# Editing a minibinder against Chlamydia trachomatis bS18

The target was small ribosomal subunit protein bS18 from Chlamydia trachomatis serovar L2.

Target sequence: MNRPVHNEHRRKRFAKKCPFVSAGWKTIDYKDVTTLKRFITERGKILPRRITGVSSRFQALLAQAVKRARHVGLLPFVGED

Starting binder: SPPLPFDPVTELAMAIVIIAHNYAPREKGMSKDEFIKFGVKIMKKKYGIDVSEEELREFLDEYKDDLLEDFEEFGLGKYLEQ

Co-folded model of the target and the binder:
Amino acid sequence: MNRPVHNEHRRKRFAKKCPFVSAGWKTIDYKDVTTLKRFITERGKILPRRITGVSSRFQALLAQAVKRARHVGLLPFVGED
Amino acid sequence: SPPLPFDPVTELAMAIVIIAHNYAPREKGMSKDEFIKFGVKIMKKKYGIDVSEEELREFLDEYKDDLLEDFEEFGLGKYLEQ
Repeated sequence: MNRPVHNEHRRKRFAKKCPFVSAGWKTIDYKDVTTLKRFITERGKILPRRITGVSSRFQALLAQAVKRARHVGLLPFVGED
Repeated sequence: SPPLPFDPVTELAMAIVIIAHNYAPREKGMSKDEFIKFGVKIMKKKYGIDVSEEELREFLDEYKDDLLEDFEEFGLGKYLEQ
């Protein structure tokens, strides 16, 4: 007999719920660089959803916000080292 | 907008993957112990996360298999093995 926690394989893994959905956000403001920086590396990689728990919808919004922030100079274009 | 609710495990995972990608050397030279010490420093200084070297080591050991894919994608799997 296994508890639902074990049966669902809900070990202490990375996030299971999108932080944006959980916080009630409707969109992501490209000017909110403090938030954006939590999800990107200096080389411009956006962290995978497996780690962050971000929904597919918000992952696309995040990617769009990061792209816009780079174009207006709020984030660097660094894609190397 | 309301603050984003990260559980502690997720927050630590996000930070350590970013730190590995941004700051760890791509070539050999930094041991896992050195990476952990460096990671603790950056987590406090840049992200405001207080974690001990022991806590970070236990996290990496516990989540090794979960993190390996993401570290290997960036060529950084060695920091999970030592």

All structures and effects on binding were computed predictions, not measurements.

## The N-terminal loop and the face toward target Ile51

The predicted effect of F6L and D70F on binding was slightly positive. In the binder's N-terminal loop, Leu6 kept target Pro19 and Arg38 but lost Phe39. On helix 3, Phe70 reached beyond target Ile51 to Pro48 and Arg50, a partly nonpolar patch that may suit a ring better than a carboxylate. This design became the parent for further edits.

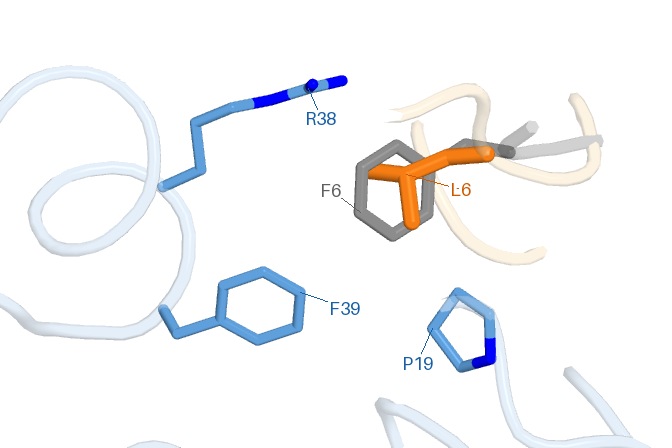
F6L beside target Pro19, Arg38 and Phe39, with the old side chain gray, the new one orange and target residues blue. Dashes in these pictures mark polar contacts in a single prediction; the text follows the consensus of the predictions, so the two can differ.

With A13K and E27L, the binder slightly outperformed the parent in predicted binding. Binder Ala13, on helix 1, had rested against target Phe14 and Ile51, whereas lysine only grazed Ile51. Position 27 had no stable target contact either way, so the contacts did not explain the gain. Both edits were kept.

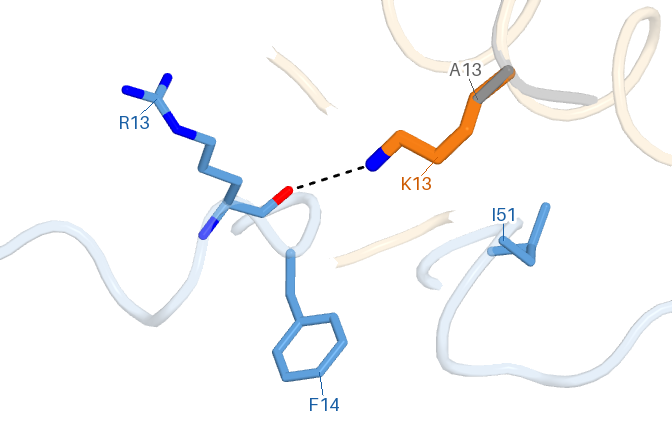
A13K near target Arg13, Phe14 and Ile51.

The S1K, E11D and D66Q design, set against the parent, was a weaker predicted binder and was dropped. Binder Asp11 formed a salt bridge with target Arg38, while positions 1 and 66 remained peripheral. However, binder Phe70 lost target Ile51, and binder Lys13 approached the similarly charged target Lys16, which may have outweighed the bridge.

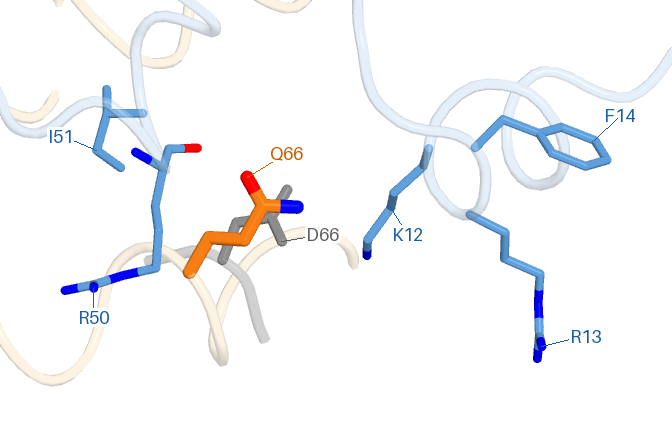
D66Q near target Lys12, Arg50 and Ile51.

Grafting P5I, M14A and Y63D onto the parent greatly loosened its modelled grip, and none was kept. Binder Met14, on helix 1, had nestled among target Phe39, Leu47, Ile51 and Thr52; alanine only brushed Leu47 and Ile51. Positions 5 and 63 made marginal contacts at most. Lost hydrophobic packing was a plausible cause, though M14A was not tested alone.

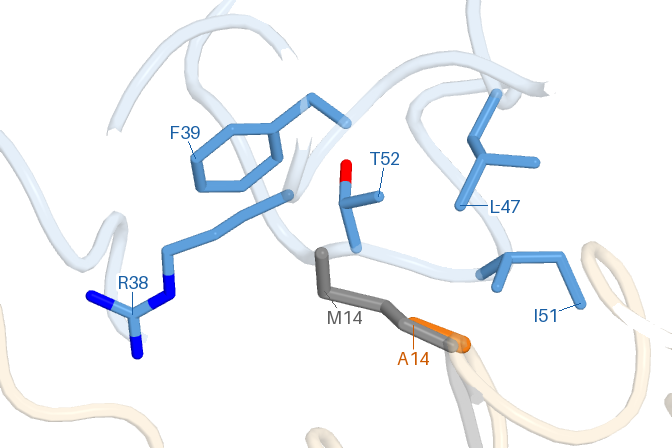
M14A facing target Phe39, Leu47, Ile51 and Thr52.

## Helix 1, its neighbours and the target's Thr41 loop

The M14I, N22D and D61A design was expected to bind more tightly than the parent, and replaced it. Binder Ile14 retained only target Leu47 and Thr52. Binder Asp22 kept the hydrogen bond to the backbone of target Glu42 despite their like charges, perhaps helped by a new salt bridge from binder Lys46 to that glutamate. Position 61 stayed off the interface, and no single edit could be credited.

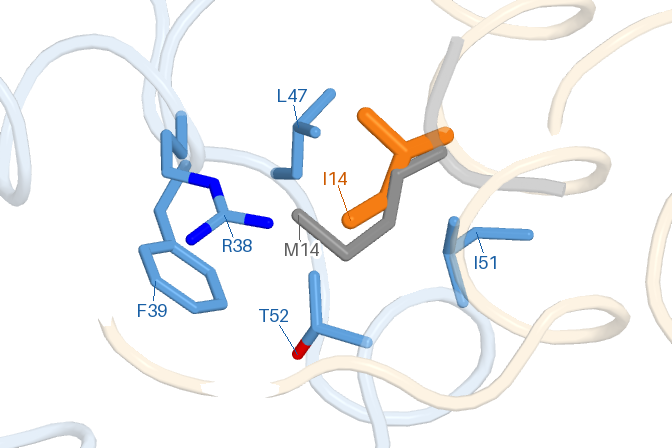
M14I facing target Phe39, Leu47, Ile51 and Thr52.

Once I42E and Y47F were made, the binder was predicted to grip about as tightly as the parent. Neither helix 2 position engaged the target before or after, consistent with that outcome. The parent was retained.

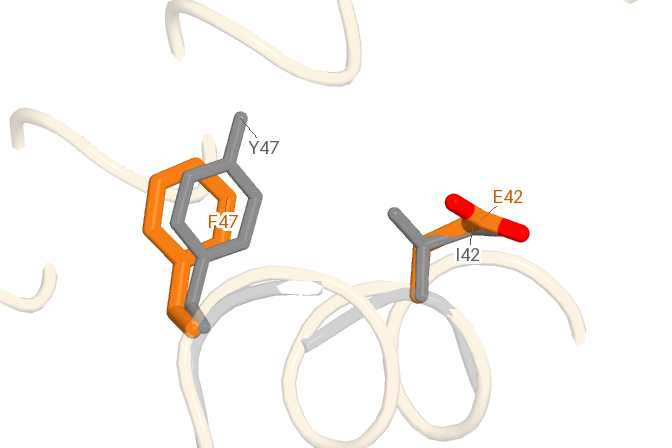
Y47F and I42E, with the old binder laid onto the new pose and no target residue close enough to draw.

The computed effect of H21E, Y63D and E73W on binding was strongly negative, and they were discarded. Binder Glu21 preserved histidine's hydrogen bond to target Thr41 and formed a salt bridge with Lys45, but Trp73 gave up the existing bridge to that lysine. Binder Asp22 also lost its hydrogen bond to target Glu42. Although binder Asp63 only skimmed target Arg13, Y63D had now appeared in two large setbacks and remained a suspect.

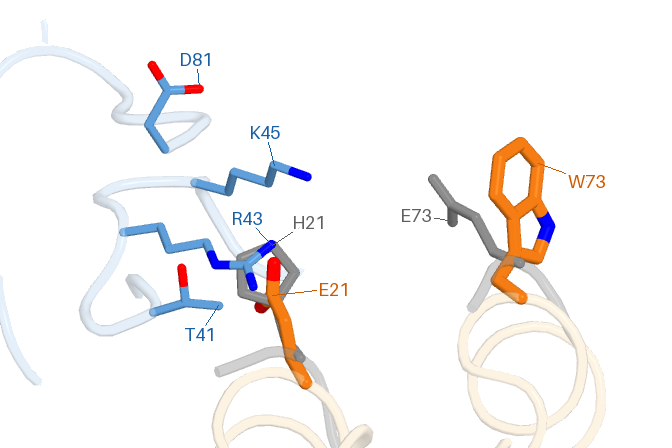
H21E and E73W near target Thr41, Arg43, Lys45 and Asp81.

With K13A, I16V and G39L, the binder fell far below the parent in predicted binding and was set aside. Binder Ala13 still met target Ile51, and positions 16 and 39 had no lasting target contact. Yet binder Glu11, Val17 and Ile18 lost target Arg38, Ile51 and Thr41, respectively, suggesting that helix 1 sat differently.

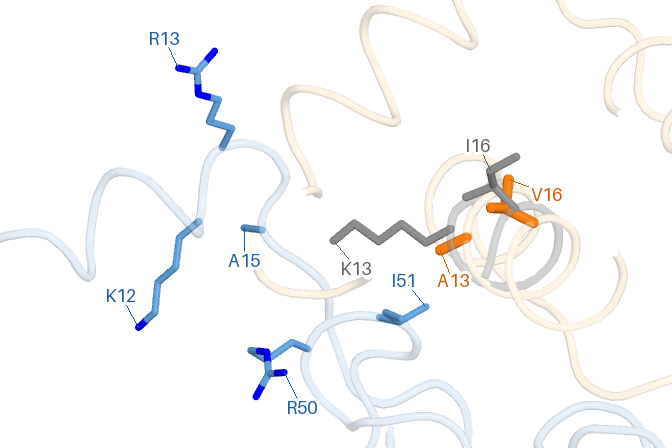
K13A and I16V with target Lys12, Arg13, Ala15, Arg50 and Ile51.

The D50N and F59L design was a roughly equivalent binder to the parent in the prediction. Neither the loop residue at 50 nor the helix 3 residue at 59 held the target in either form, and the edits were not adopted.

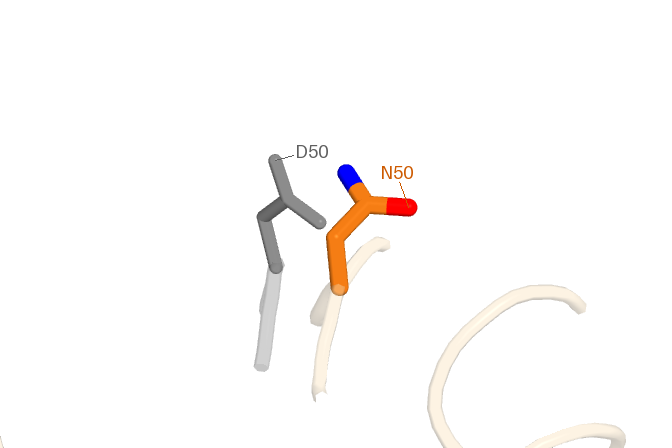
D50N, with no target residue near enough to draw.

Grafting K13A and D22N onto the parent loosened its predicted grip, so both reversions were dropped. Binder position 13 traded target Ile51 for Phe14. Asn22 removed the like-charge pairing with target Glu42, but binder Lys46 lost its bridge there and binder His21 lost its hydrogen bond to target Thr41. Those losses may have outweighed any relief from repulsion.

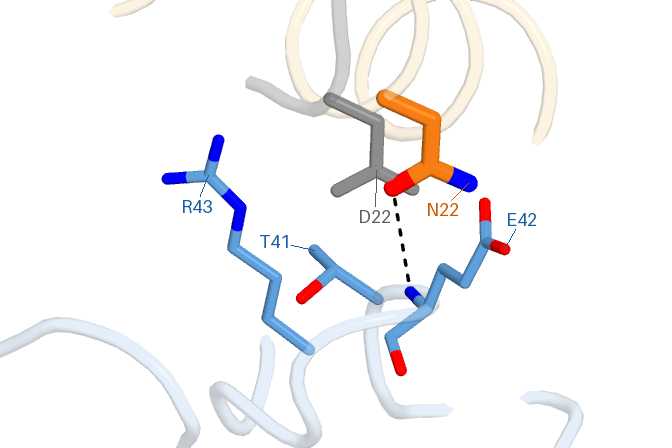
D22N beside target Thr41, Glu42 and Arg43.

The P3E, I18L and L67I design was expected to bind about as well as the parent, which stayed. Binder Leu18 covered target Thr41 and Leu47 as isoleucine had, suggesting that either aliphatic shape fitted. Binder Glu3 only brushed target Arg38, and position 67 remained in light contact with target Ile51.

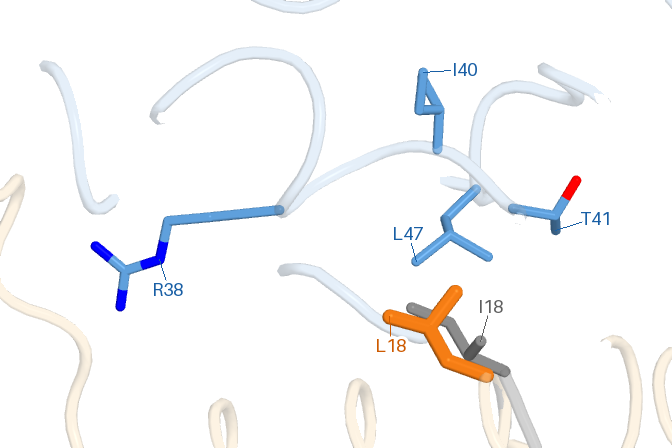
I18L with target Arg38, Ile40, Thr41 and Leu47.

Once T10Q, I18Y and D22H were made, the modelled grip was far looser than the parent's. Binder Gln10 gained hydrogen bonds to the target backbone at Ala15, Lys17 and Thr52, as did binder Tyr18 at Lys37, Arg38 and Ile40. Binder His22 bonded to target Glu42. However, binder His21 lost target Thr41, and binder Glu11 lost its bridge to target Arg38. The larger side chains may have displaced more useful interactions than they added. None was kept.

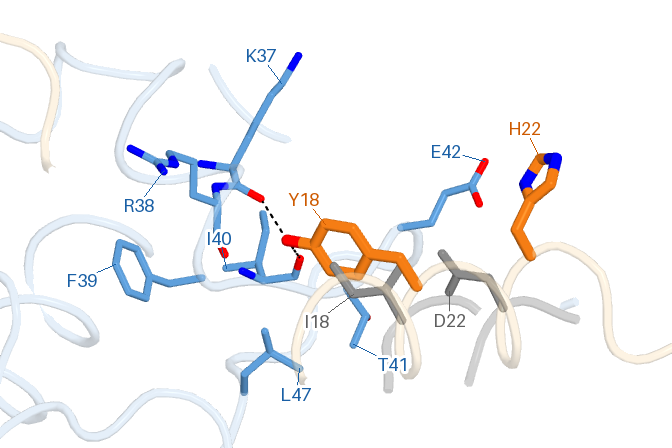
I18Y and D22H along target Lys37, Arg38, Ile40, Thr41 and Glu42.

## Around target Leu47 and Ile51, and the binder's periphery

The predicted effect of I14M and D22N on binding was neutral, leaving the parent in place. Binder Met14 regained target Phe39 and Ile51, and binder Asn22 added a backbone hydrogen bond with target Arg43. Undoing both edits made little difference, hinting that their earlier companion, D61A, had contributed despite lacking target contacts.

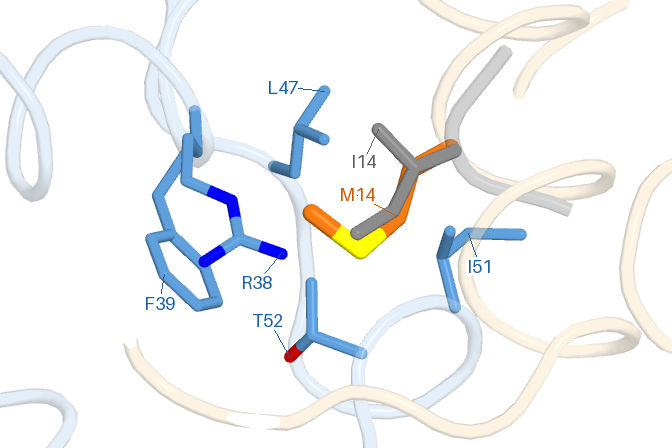
I14M facing target Phe39, Leu47, Ile51 and Thr52.

With I14T, V17A and M43L, the binder outperformed the parent in computed binding, and all three were carried forward. Binder Thr14 kept target Leu47 and Thr52, binder Ala17 kept target Ile51, and position 43 stayed outside the interface. Binder Asp65 and Asp66 gained a backbone hydrogen bond and a salt bridge, respectively, with target Arg50, although binder Glu11 lost its bridge. Smaller helix 1 side chains may have let helix 3 settle closer.

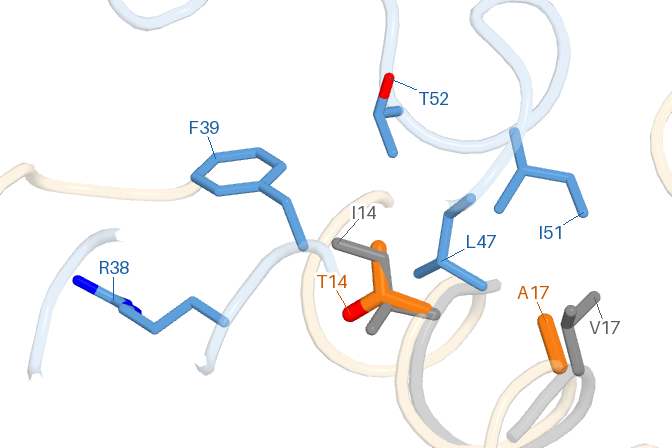
I14T and V17A facing target Phe39, Leu47, Ile51 and Thr52.

The P3G and L67F design, set against the parent, was an equivalent predicted binder and was not adopted. Binder Gly3 grazed target Trp25, while the bulkier Phe67 touched target Ile51 less than leucine had. The salt bridge to target Arg50 passed from binder Asp66 to Glu69, possibly an even exchange.

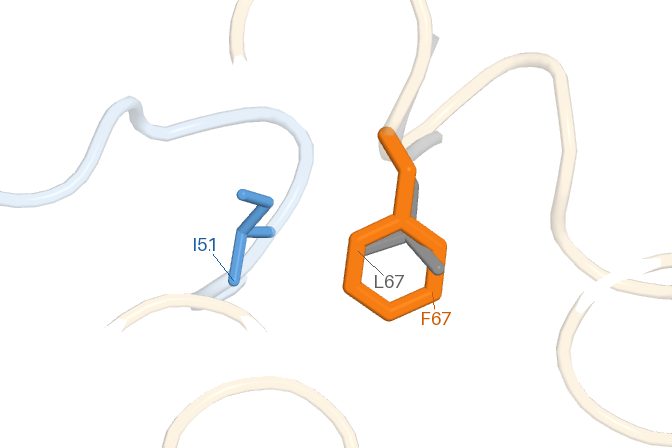
L67F beside target Ile51.

Grafting P3G, T14I and D50N onto the parent slightly improved its predicted grip, making this design the new parent. Binder Ile14 added target Phe39 to Leu47 and Thr52, and binder Glu11 recovered its bridge to target Arg38. Positions 3 and 50 made no persistent contact. Better nonpolar packing at 14 was a reasonable explanation, though that edit was not isolated.

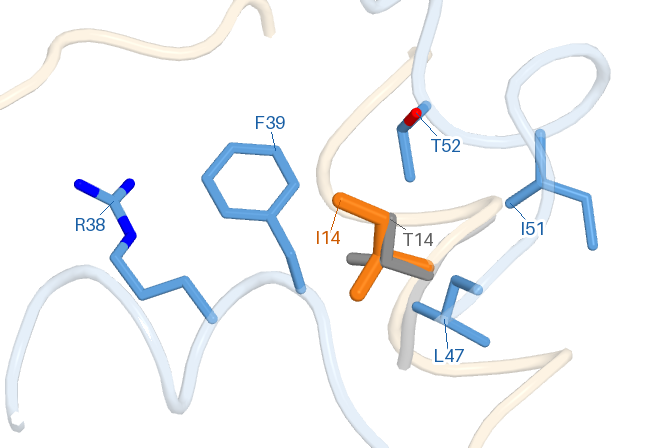
T14I facing target Arg38, Phe39, Leu47 and Thr52.

The K13A, N50D and F70Y design was expected to bind less tightly than the parent and was dropped. Binder Phe70 had lain against target Lys45, Leu47, Pro48 and Ile51; tyrosine kept only Pro48, perhaps because its hydroxyl was awkward to bury. Position 50 remained off the interface. Binder Ala13 removed a like-charge pairing with target Lys16, yet again accompanied a decline.

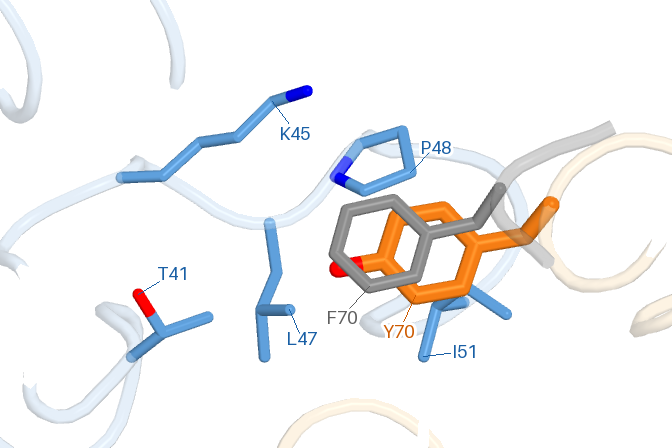
F70Y near target Lys45, Leu47, Pro48 and Ile51.

Once K28R, G39V and L68I were made, the predicted grip was about as tight as the parent's. These positions, in a loop, helix 2 and helix 3, had no sustained target contact before or after. The edits were not carried forward.

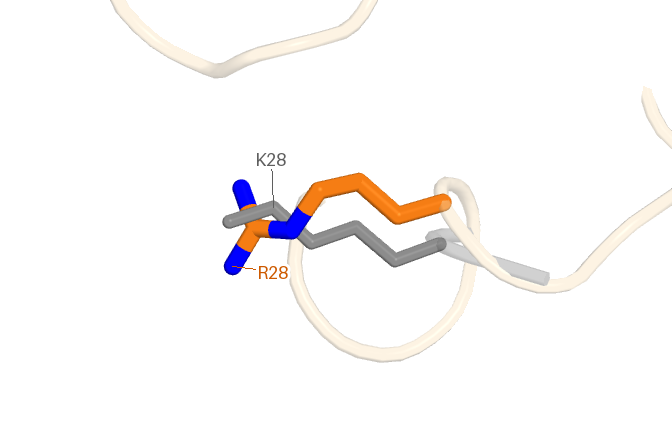
K28R, with no target residue close enough to draw.

## The whole interface

The best design was the one produced by P3G, T14I and D50N. Relative to the start, it carried P3G, F6L, A13K, M14I, V17A, N22D, E27L, M43L, D50N, D61A and D70F. Its predicted binding was far better than the starting binder's, and its interface was modelled with confidence.

Final binder: SPGLPLDPVTELKIAIAIIAHDYAPRLKGMSKDEFIKFGVKILKKKYGINVSEEELREFLAEYKDDLLEFFEEFGLGKYLEQ

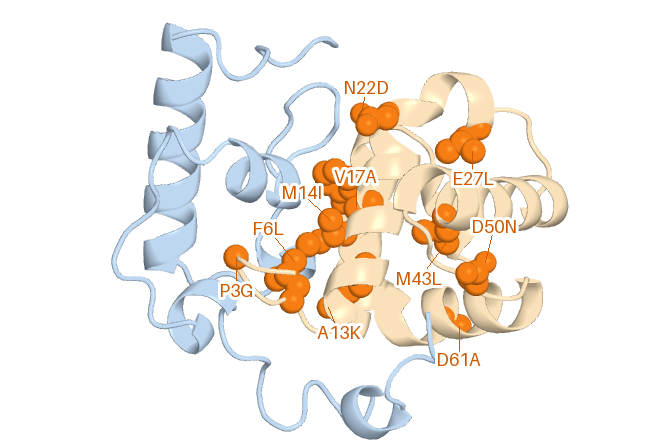
The final complex, with the target pale blue, the binder pale orange and side chains that differ from the start as orange spheres.

The predictions favored a largely nonpolar centre over target Phe39, Leu47, Pro48, Ile51 and Thr52. On the binder, that meant isoleucine at 14, with methionine and threonine also accommodated, a small residue at 17, isoleucine or leucine at 18, and phenylalanine at 70 with Leu67 nearby. Binder Leu4 and Leu6 extended this cover to target Pro19, Phe20 and Trp25.

Around that centre, the favored design placed polar partners: binder His21 at target Thr41, binder Asp22 at the backbone of target Glu42, and acidic residues at binder positions 11, 66 and 73 facing target Arg38, Arg50 and Lys45. Lysine at binder position 13 was consistently favored over alanine, although its contacts did not show why.

The predictions argued against alanine at binder position 14, aspartate at 63, tyrosine at 70, bulkier residues at 10, 18 and 22 together, and the combined replacement of His21 and Glu73. Each warning came from designs with several edits, so none was established individually. Overall, they favored preserving the nonpolar fit and its polar rim over adding hydrogen bonds at their expense.